Researcher: How does a helical binder hold a site that mixes exposed hydrophobic side chains and bare strand backbone with charged groups? The target is a capsid cement protein from Eubacterium.

Target sequence: MAKIGISINQSPVVVGVSAADIADGRMKGVKFDTSGKIVICSTAGEAAAGILIVQGDKDVKAGEEVTVQIKDIGYAKAGAAIKAGDLVAVDADGTFKTAAASQFIVGMAVTEAKAAGSVFQIQLIKGGYVPGASA

Starting minibinder: GLTRRAIRRAAEFFQRRFAGYFKEDDPELRRWYIENAIDMIAAYLERKYFIEGGEVEPRRLQRFIERNLGMSERAARRAAREVIRAVEYYASQ

A model of the two together, with the target as the first chain:
Amino acid sequence: MAKIGISINQSPVVVGVSAADIADGRMKGVKFDTSGKIVICSTAGEAAAGILIVQGDKDVKAGEEVTVQIKDIGYAKAGAAIKAGDLVAVDADGTFKTAAASQFIVGMAVTEAKAAGSVFQIQLIKGGYVPGASA
Amino acid sequence: GLTRRAIRRAAEFFQRRFAGYFKEDDPELRRWYIENAIDMIAAYLERKYFIEGGEVEPRRLQRFIERNLGMSERAARRAAREVIRAVEYYASQ
């Protein structure tokens, strides 16, 4: 149990423990697993807790501490082109794409991403799910 | 004593002394890492000292600095030792 009287949400980042080895995890969406450990999102449109902050080509080993950005403006890796102002969701590889129907809104693009692999600014929102397609 | 204030001051010390060692070449991303270094180091130290209730192992802190902020192994090792000493210093104030 966390210690009572200590604030754990005073900054835009938290440190968690990786559940698995992570290669190429920089600026990808992550979630907490059922043990409270960090995993890269692996299902398009799933709810993400935030964005993994690691250096680009550094490997993370299971059990190591990693930084997750959970609020405010940060940097994210696009999996496709994104226009500034788009609502964005994770894709199955943890990169970000324009949110589609029924997908979890992780944030809004502050800057554009011109292509897959581009880094863009994101305002983290966690705005619920995009409504389903109209009948 | 060992308080959130002492931890924050040690993280501020880290930023002042070691931000010049960050390897990121893109100026915008480099500035982002510099601006968030205090929060990243403080979050690590708070987890270790207050959530886990233990000690900070220099080699684990070194690896965290290397992988999350981007320094050479040599620079990160020095930074880890100096941050731990800074925590001790500020906790004694």

Modeller: It has to cover the nonpolar surface while giving the polar groups partners. Here the binder's second helix lies along the target's Pro12 to Val15 and reaches Ile53 and Tyr75, while its third helix meets the target's Glu64, Glu65 and Thr67. All structures and outcomes here are computed predictions, and none comes from a measurement.

Researcher: What does Asp39→Phe do in the binder's second helix?

Modeller: It is predicted to bind about as well as the parent sequence. Both side chains rest against the target's Ser11 and Pro12, so the ring seems to find little extra to cover. Asp39 stays.

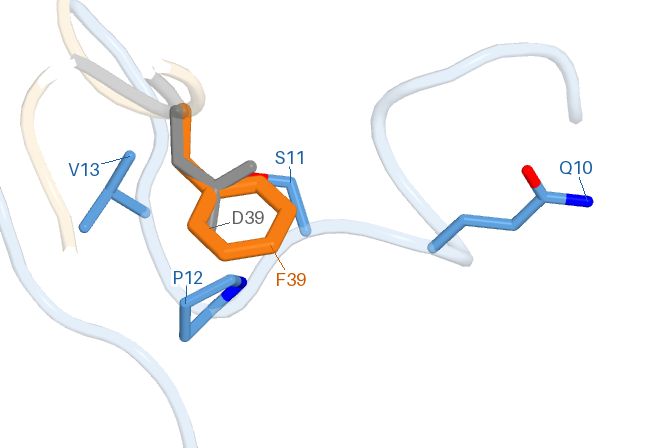
Asp39→Phe beside the target's Ser11 and Pro12, with the old side chain gray, the new one orange and target residues blue. Here and below, any dashes link polar atoms that lie close in one sampled model; a bond that most other predictions lack is treated as absent in the text.

Researcher: And Arg4→Val, Glu24→Pro, Arg67→Lys and Leu69→Glu together?

Modeller: That candidate is predicted to bind far worse. Pro24 gives up a salt bridge to the target's Arg26, and the binder's Tyr33 loses its hydrogen bond to the same residue. Lys67 keeps the pairing with target Glu64 and adds Asp57, so new polar contacts are no guarantee. The substitutions can't be judged separately.

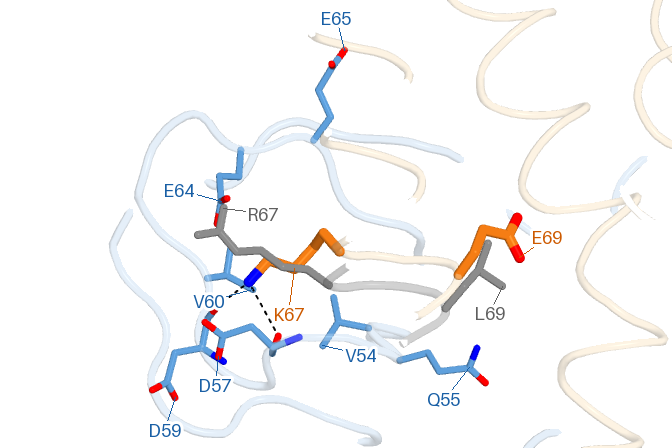
Arg67→Lys and Leu69→Glu near the target's Gln55, Asp57 and Glu64.

Researcher: How does Arg47→Leu fare?

Modeller: Predicted binding is essentially unchanged. Arg47, in the second helix, lies against the target's Val15 and hydrogen-bonds to its backbone. Leucine loses that bond but keeps the packing and reaches target Ile4, possibly an even trade. Arg47 remains.

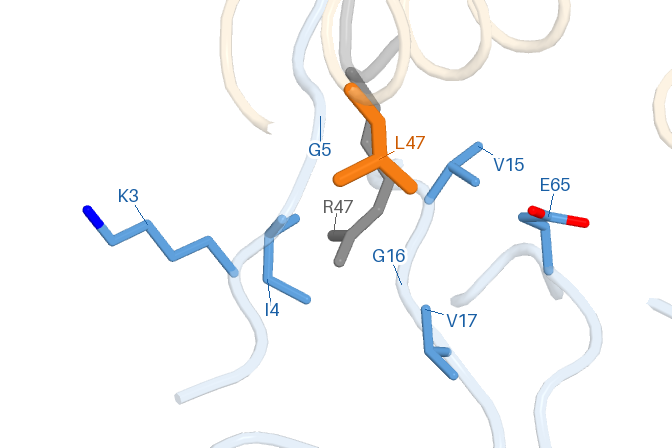
Arg47→Leu with the target's Ile4, Val15 and Gly16.

Researcher: What about its neighbour, Lys48→Glu?

Modeller: This one is predicted to bind worse. Lys48 lies along the target's Glu65 and forms a salt bridge with it. Glutamate puts a negative charge beside another, and that switch from attraction to repulsion probably explains the loss.

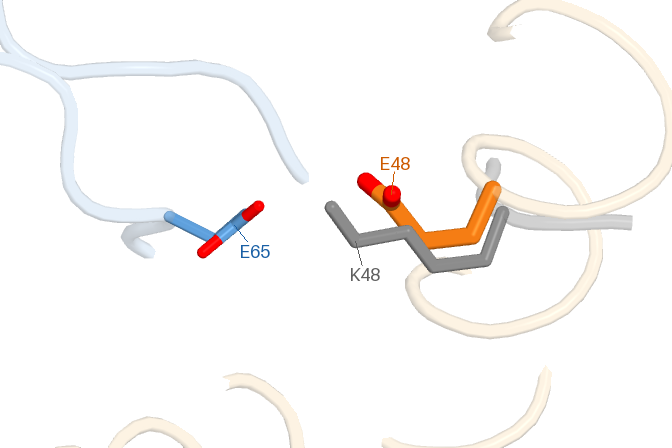
Lys48→Glu next to the target's Glu65.

Researcher: Suppose we combine Lys48→Gln, Phe50→Gly, Arg60→Phe and Arg67→Trp.

Modeller: The combination is predicted to bind far worse, and its placement is too uncertain to read contacts from. In the parent sequence, Lys48 and Arg60 pair with the target's Glu65, and Arg67 with Glu64. Removing those positive charges is a plausible cause, though glycine may also loosen the second helix.

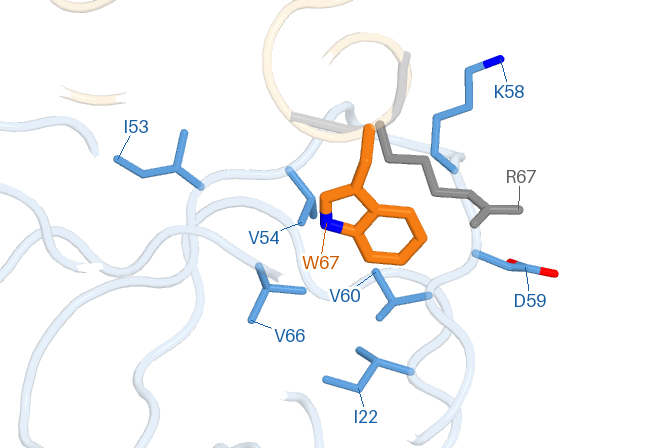
Arg67→Trp laid onto the parent sequence's pose, near the target's Val54, Lys58 and Asp59.

Researcher: What happens with Arg4→Val, Asn36→Asp, Met40→Thr and Gly70→Leu?

Modeller: It too is predicted to bind far worse, with no reliable docking arrangement. Of the original residues, only Met40 makes substantial contact, against the target's Val13 and Thr67. Threonine may be too short there, and Asp36 would bring charge near target Pro12, but neither effect is isolated.

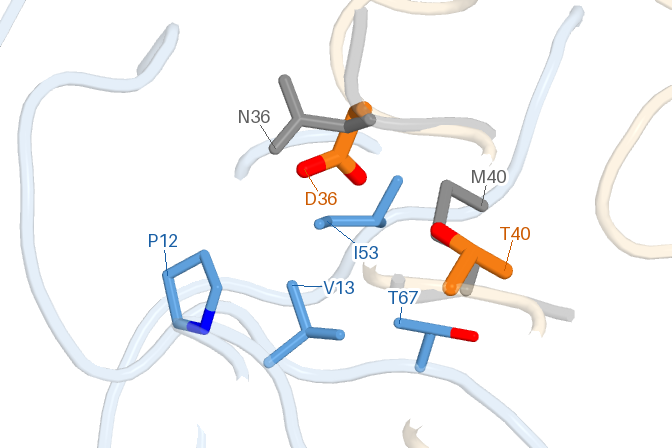
Met40→Thr and Asn36→Asp with the target's Pro12, Val13 and Thr67.

Researcher: And Glu28→Pro, early in the second helix?

Modeller: It makes no clear difference to predicted binding. Glu28 leans on the target's Tyr75 and hydrogen-bonds to it, whereas proline only grazes it. That contact appears dispensable, and a helix's first turn often accepts proline. The parent sequence stands.

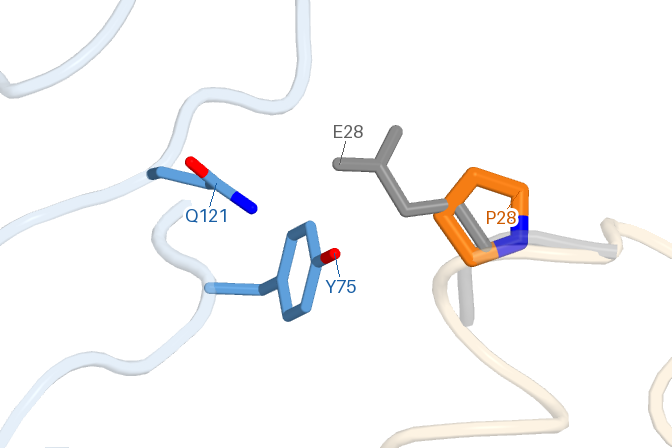
Glu28→Pro near the target's Tyr75 and Gln121.

Researcher: What does Phe50→Val change?

Modeller: The candidate is predicted to bind much as before. Phe50, late in the second helix, only brushes the target's Ile6, and valine is similarly marginal beside Lys3 and Ile6. There seems little to lose, and Phe50 stays.

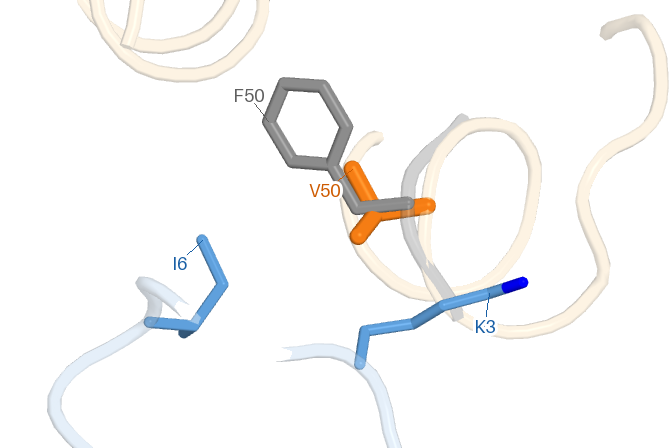
Phe50→Val beside the target's Lys3 and Ile6.

Researcher: How about Arg4→Tyr, Leu29→Asp, Tyr33→Asn and Lys48→Phe?

Modeller: Together they are predicted to bind far worse. Tyr4 gains packing along the target's Ile6 to Gln10, and Asp29 pairs with Arg26. However, position 29 leaves target Met27 and Tyr75, position 33 leaves Ile53, and Phe48 cannot form a salt bridge with Glu65. Those losses presumably outweigh the gains.

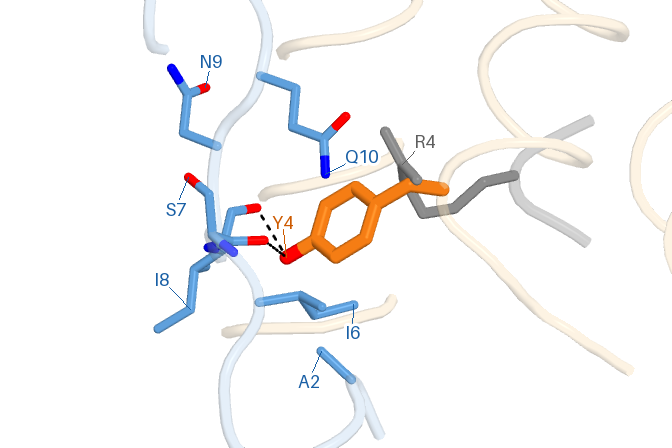
Arg4→Tyr along the target's Ile6, Ser7, Ile8 and Gln10.

Researcher: And Tyr44→Pro by itself?

Modeller: It is predicted to bind far worse. Tyr44 spans the target's Val15 and Glu65, while proline touches only Val15. The binder's Ala43 and Arg47 also stop packing against Val15. Proline has no backbone NH to support the middle of a helix, so distortion may matter as much as the missing ring.

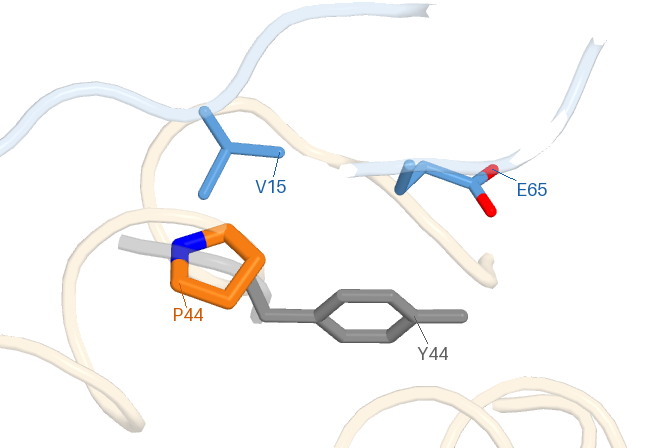
Tyr44→Pro with the target's Val15 and Glu65.

Researcher: What does Asn36→Leu do?

Modeller: This candidate is predicted to bind better, and it becomes the parent sequence. Asn36, in the second helix, just grazes the target's Pro12. Leucine also comes near Val13, Ile53 and Gln69, though all these contacts are light. It probably suits the largely nonpolar surroundings better than a short amide, and it favors helix formation too.

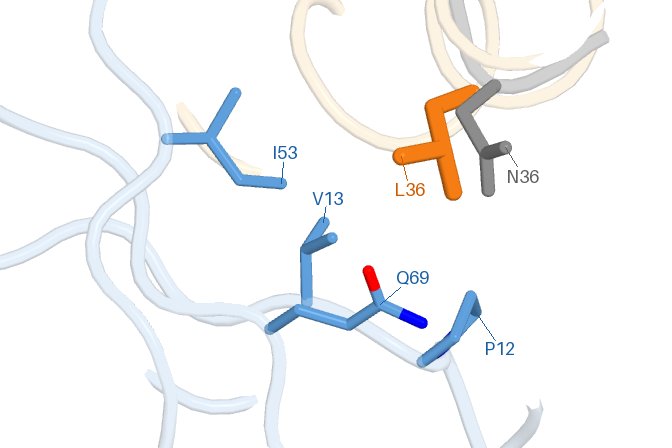
Asn36→Leu among the target's Pro12, Val13, Ile53 and Gln69.

Researcher: On that background, what about Leu29→Val, Tyr33→Ser, Arg63→His and Asn68→Met?

Modeller: The set is predicted to bind far worse, and the binder shifts on the target. Val29 no longer covers target Met27 and Tyr75, Ser33 leaves Ile53, and His63 loses the salt bridge to Glu64. Met68 finds Ile53 and Gln55 but cannot reproduce asparagine's hydrogen bonds to Thr67 and the nearby backbone. Any of these could contribute.

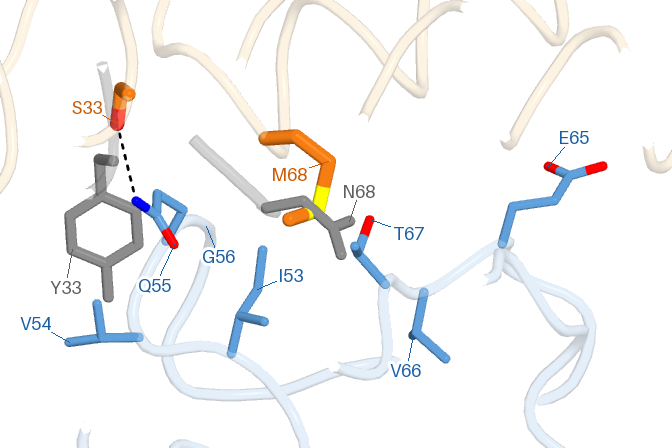
Asn68→Met and Tyr33→Ser around the target's Ile53, Gln55 and Thr67.

Researcher: And Leu36→Gln with Tyr49→Glu, Ile51→Asn and Arg60→Asp?

Modeller: That is predicted to bind worse. Gln36 keeps only faint contact with the target's Pro12 and Val13. Asp60 loses arginine's salt bridge to target Glu65 and its hydrogen bond to the Gly63 backbone. A new salt bridge from Glu49 to target Lys3 apparently doesn't compensate.

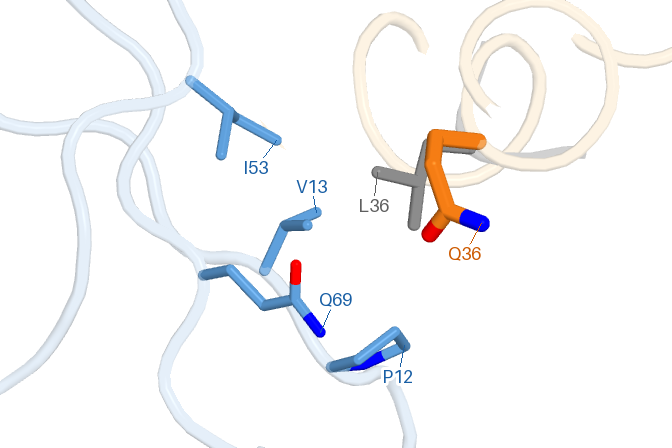
Leu36→Gln near the target's Pro12, Val13 and Ile53.

Researcher: Where do Tyr33→Phe, Leu36→Arg, Met40→Gln and Glu46→Gln leave us?

Modeller: About level with the parent sequence in predicted binding, so none is kept. Phe33 loses the hydrogen bond to the target's Arg26 but packs against it, Met27, Ile53 and Gln55. Arg36 lies on target Val13 and Ile53, presumably using its hydrocarbon stem, and Gln40 hydrogen-bonds to Thr67. These may be acceptable replacements, or gains and losses may cancel.

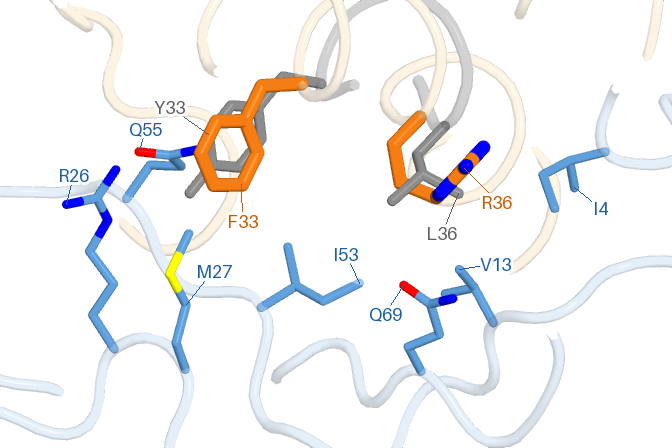
Tyr33→Phe and Leu36→Arg with the target's Val13, Arg26, Met27 and Ile53.

Researcher: What about Arg4→Leu, Tyr33→Asp, Asp39→Met and Arg60→Gln?

Modeller: This candidate is predicted to bind far worse. Asp33 gains a salt bridge with the target's Arg26 but leaves Ile53, and Gln60 hardly reaches Glu65. Leu4 and Met39 add packing at target Ile8 and Ser11. Every small polar replacement for Tyr33 so far accompanies a large drop, which suggests the ring matters, although other substitutions always come with it.

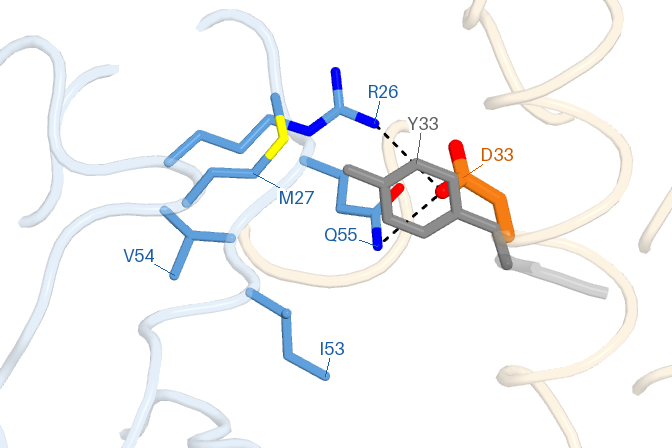
Tyr33→Asp beside the target's Arg26, Ile53 and Gln55.

Researcher: And Phe18→Tyr, Asp39→Asn, Lys48→Arg and Ala80→Val?

Modeller: They are predicted to bind worse, and the contacts don't clearly say why. Positions 18 and 80 make no lasting contact with the target, and Asn39 still meets its Pro12. Arg48 keeps the salt bridge to target Glu65, though not lysine's packing, so retaining that charge is no assurance by itself.

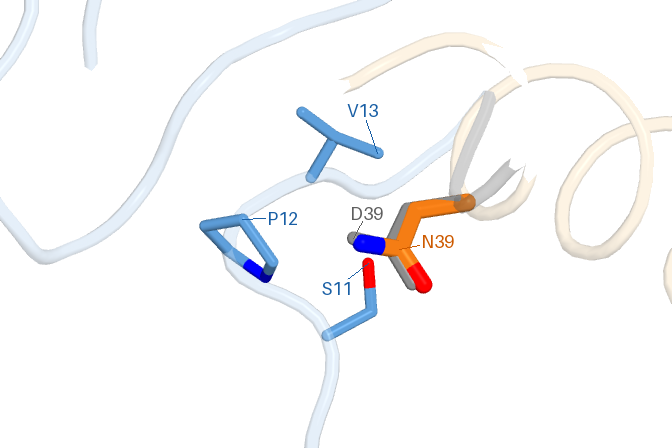
Asp39→Asn by the target's Ser11, Pro12 and Val13.

Researcher: How do Ala19→Gly, Trp32→Phe, Ile38→Thr and Glu88→Asp fare?

Modeller: They are predicted to bind better, and all four enter the parent sequence. Only position 32 touches the target steadily. Phenylalanine keeps tryptophan's packing on target Gly74 and Tyr75 while giving up Met27, Ile53 and a hydrogen bond to Gln69. Meanwhile the binder's Leu36 settles onto target Pro12 and Val13, and Ala43 gains Val14. The smaller ring may let the helix seat differently, but the other substitutions could equally be responsible.

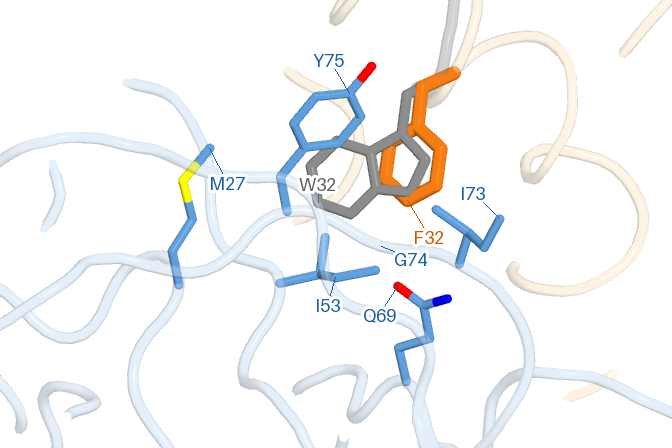
Trp32→Phe near the target's Ile53, Gln69, Gly74 and Tyr75.

Researcher: What does Gly70→Gln do, in the loop after the third helix?

Modeller: It is predicted to bind worse and is dropped. Glutamine packs against the target's Gln55, which glycine hardly reaches, but the binder's Met40 moves from target Val13 to Ile53. The loop may need a backbone shape that glycine adopts more easily.

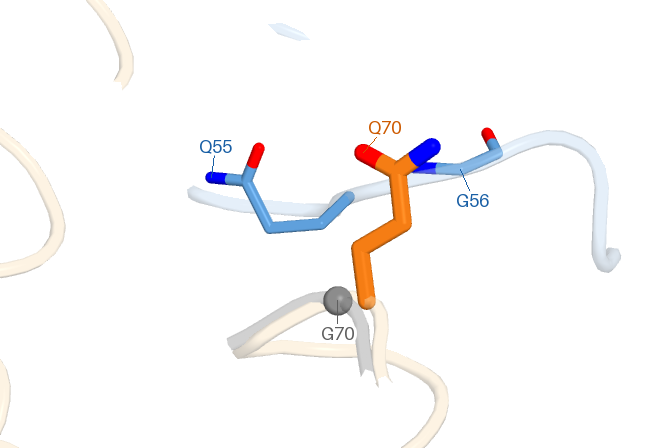
Gly70→Gln next to the target's Gln55 and Gly56.

Researcher: Which design is best overall?

Modeller: The one carrying Ala19→Gly, Trp32→Phe, Asn36→Leu, Ile38→Thr and Glu88→Asp. It is predicted to bind far better than the starting design, with a confidently modelled interface.

Its sequence is: GLTRRAIRRAAEFFQRRFGGYFKEDDPELRRFYIELATDMIAAYLERKYFIEGGEVEPRRLQRFIERNLGMSERAARRAAREVIRAVDYYASQ

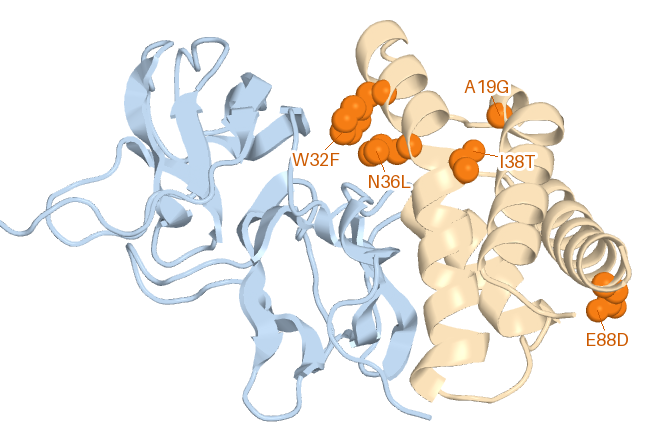
The whole final complex, with the target pale blue, the binder pale orange and side chains that differ from the start as orange spheres.

Researcher: So what does this target want from a binder?

Modeller: The predictions favor an unbroken helix covering the target's Pro12 to Val15 with the binder's Leu36, Met40, Ala43 and Tyr44. Leucine at 36 is the only gain traced to a single substitution, although arginine there and glutamine at 40 are tolerated in combination. Further along, the binder's Leu29 and Phe32 give nonpolar cover to target Tyr75, and position 33 seems to want an aromatic ring near target Arg26 and Gln55.

The target's Glu64 and Glu65 favor positive partners, most clearly the binder's Lys48, with less direct support for Arg60 and Arg63. The binder's Asn68 supplies hydrogen bonds to target Thr67, and glycine is preferred over glutamine at 70. Binder positions 28, 39, 47 and 50 each accept a quite different side chain. The predictions argue against proline at 44, negative charge at 48 and, more tentatively, small polar residues at 33 or giving up nonpolar packing for a new salt bridge.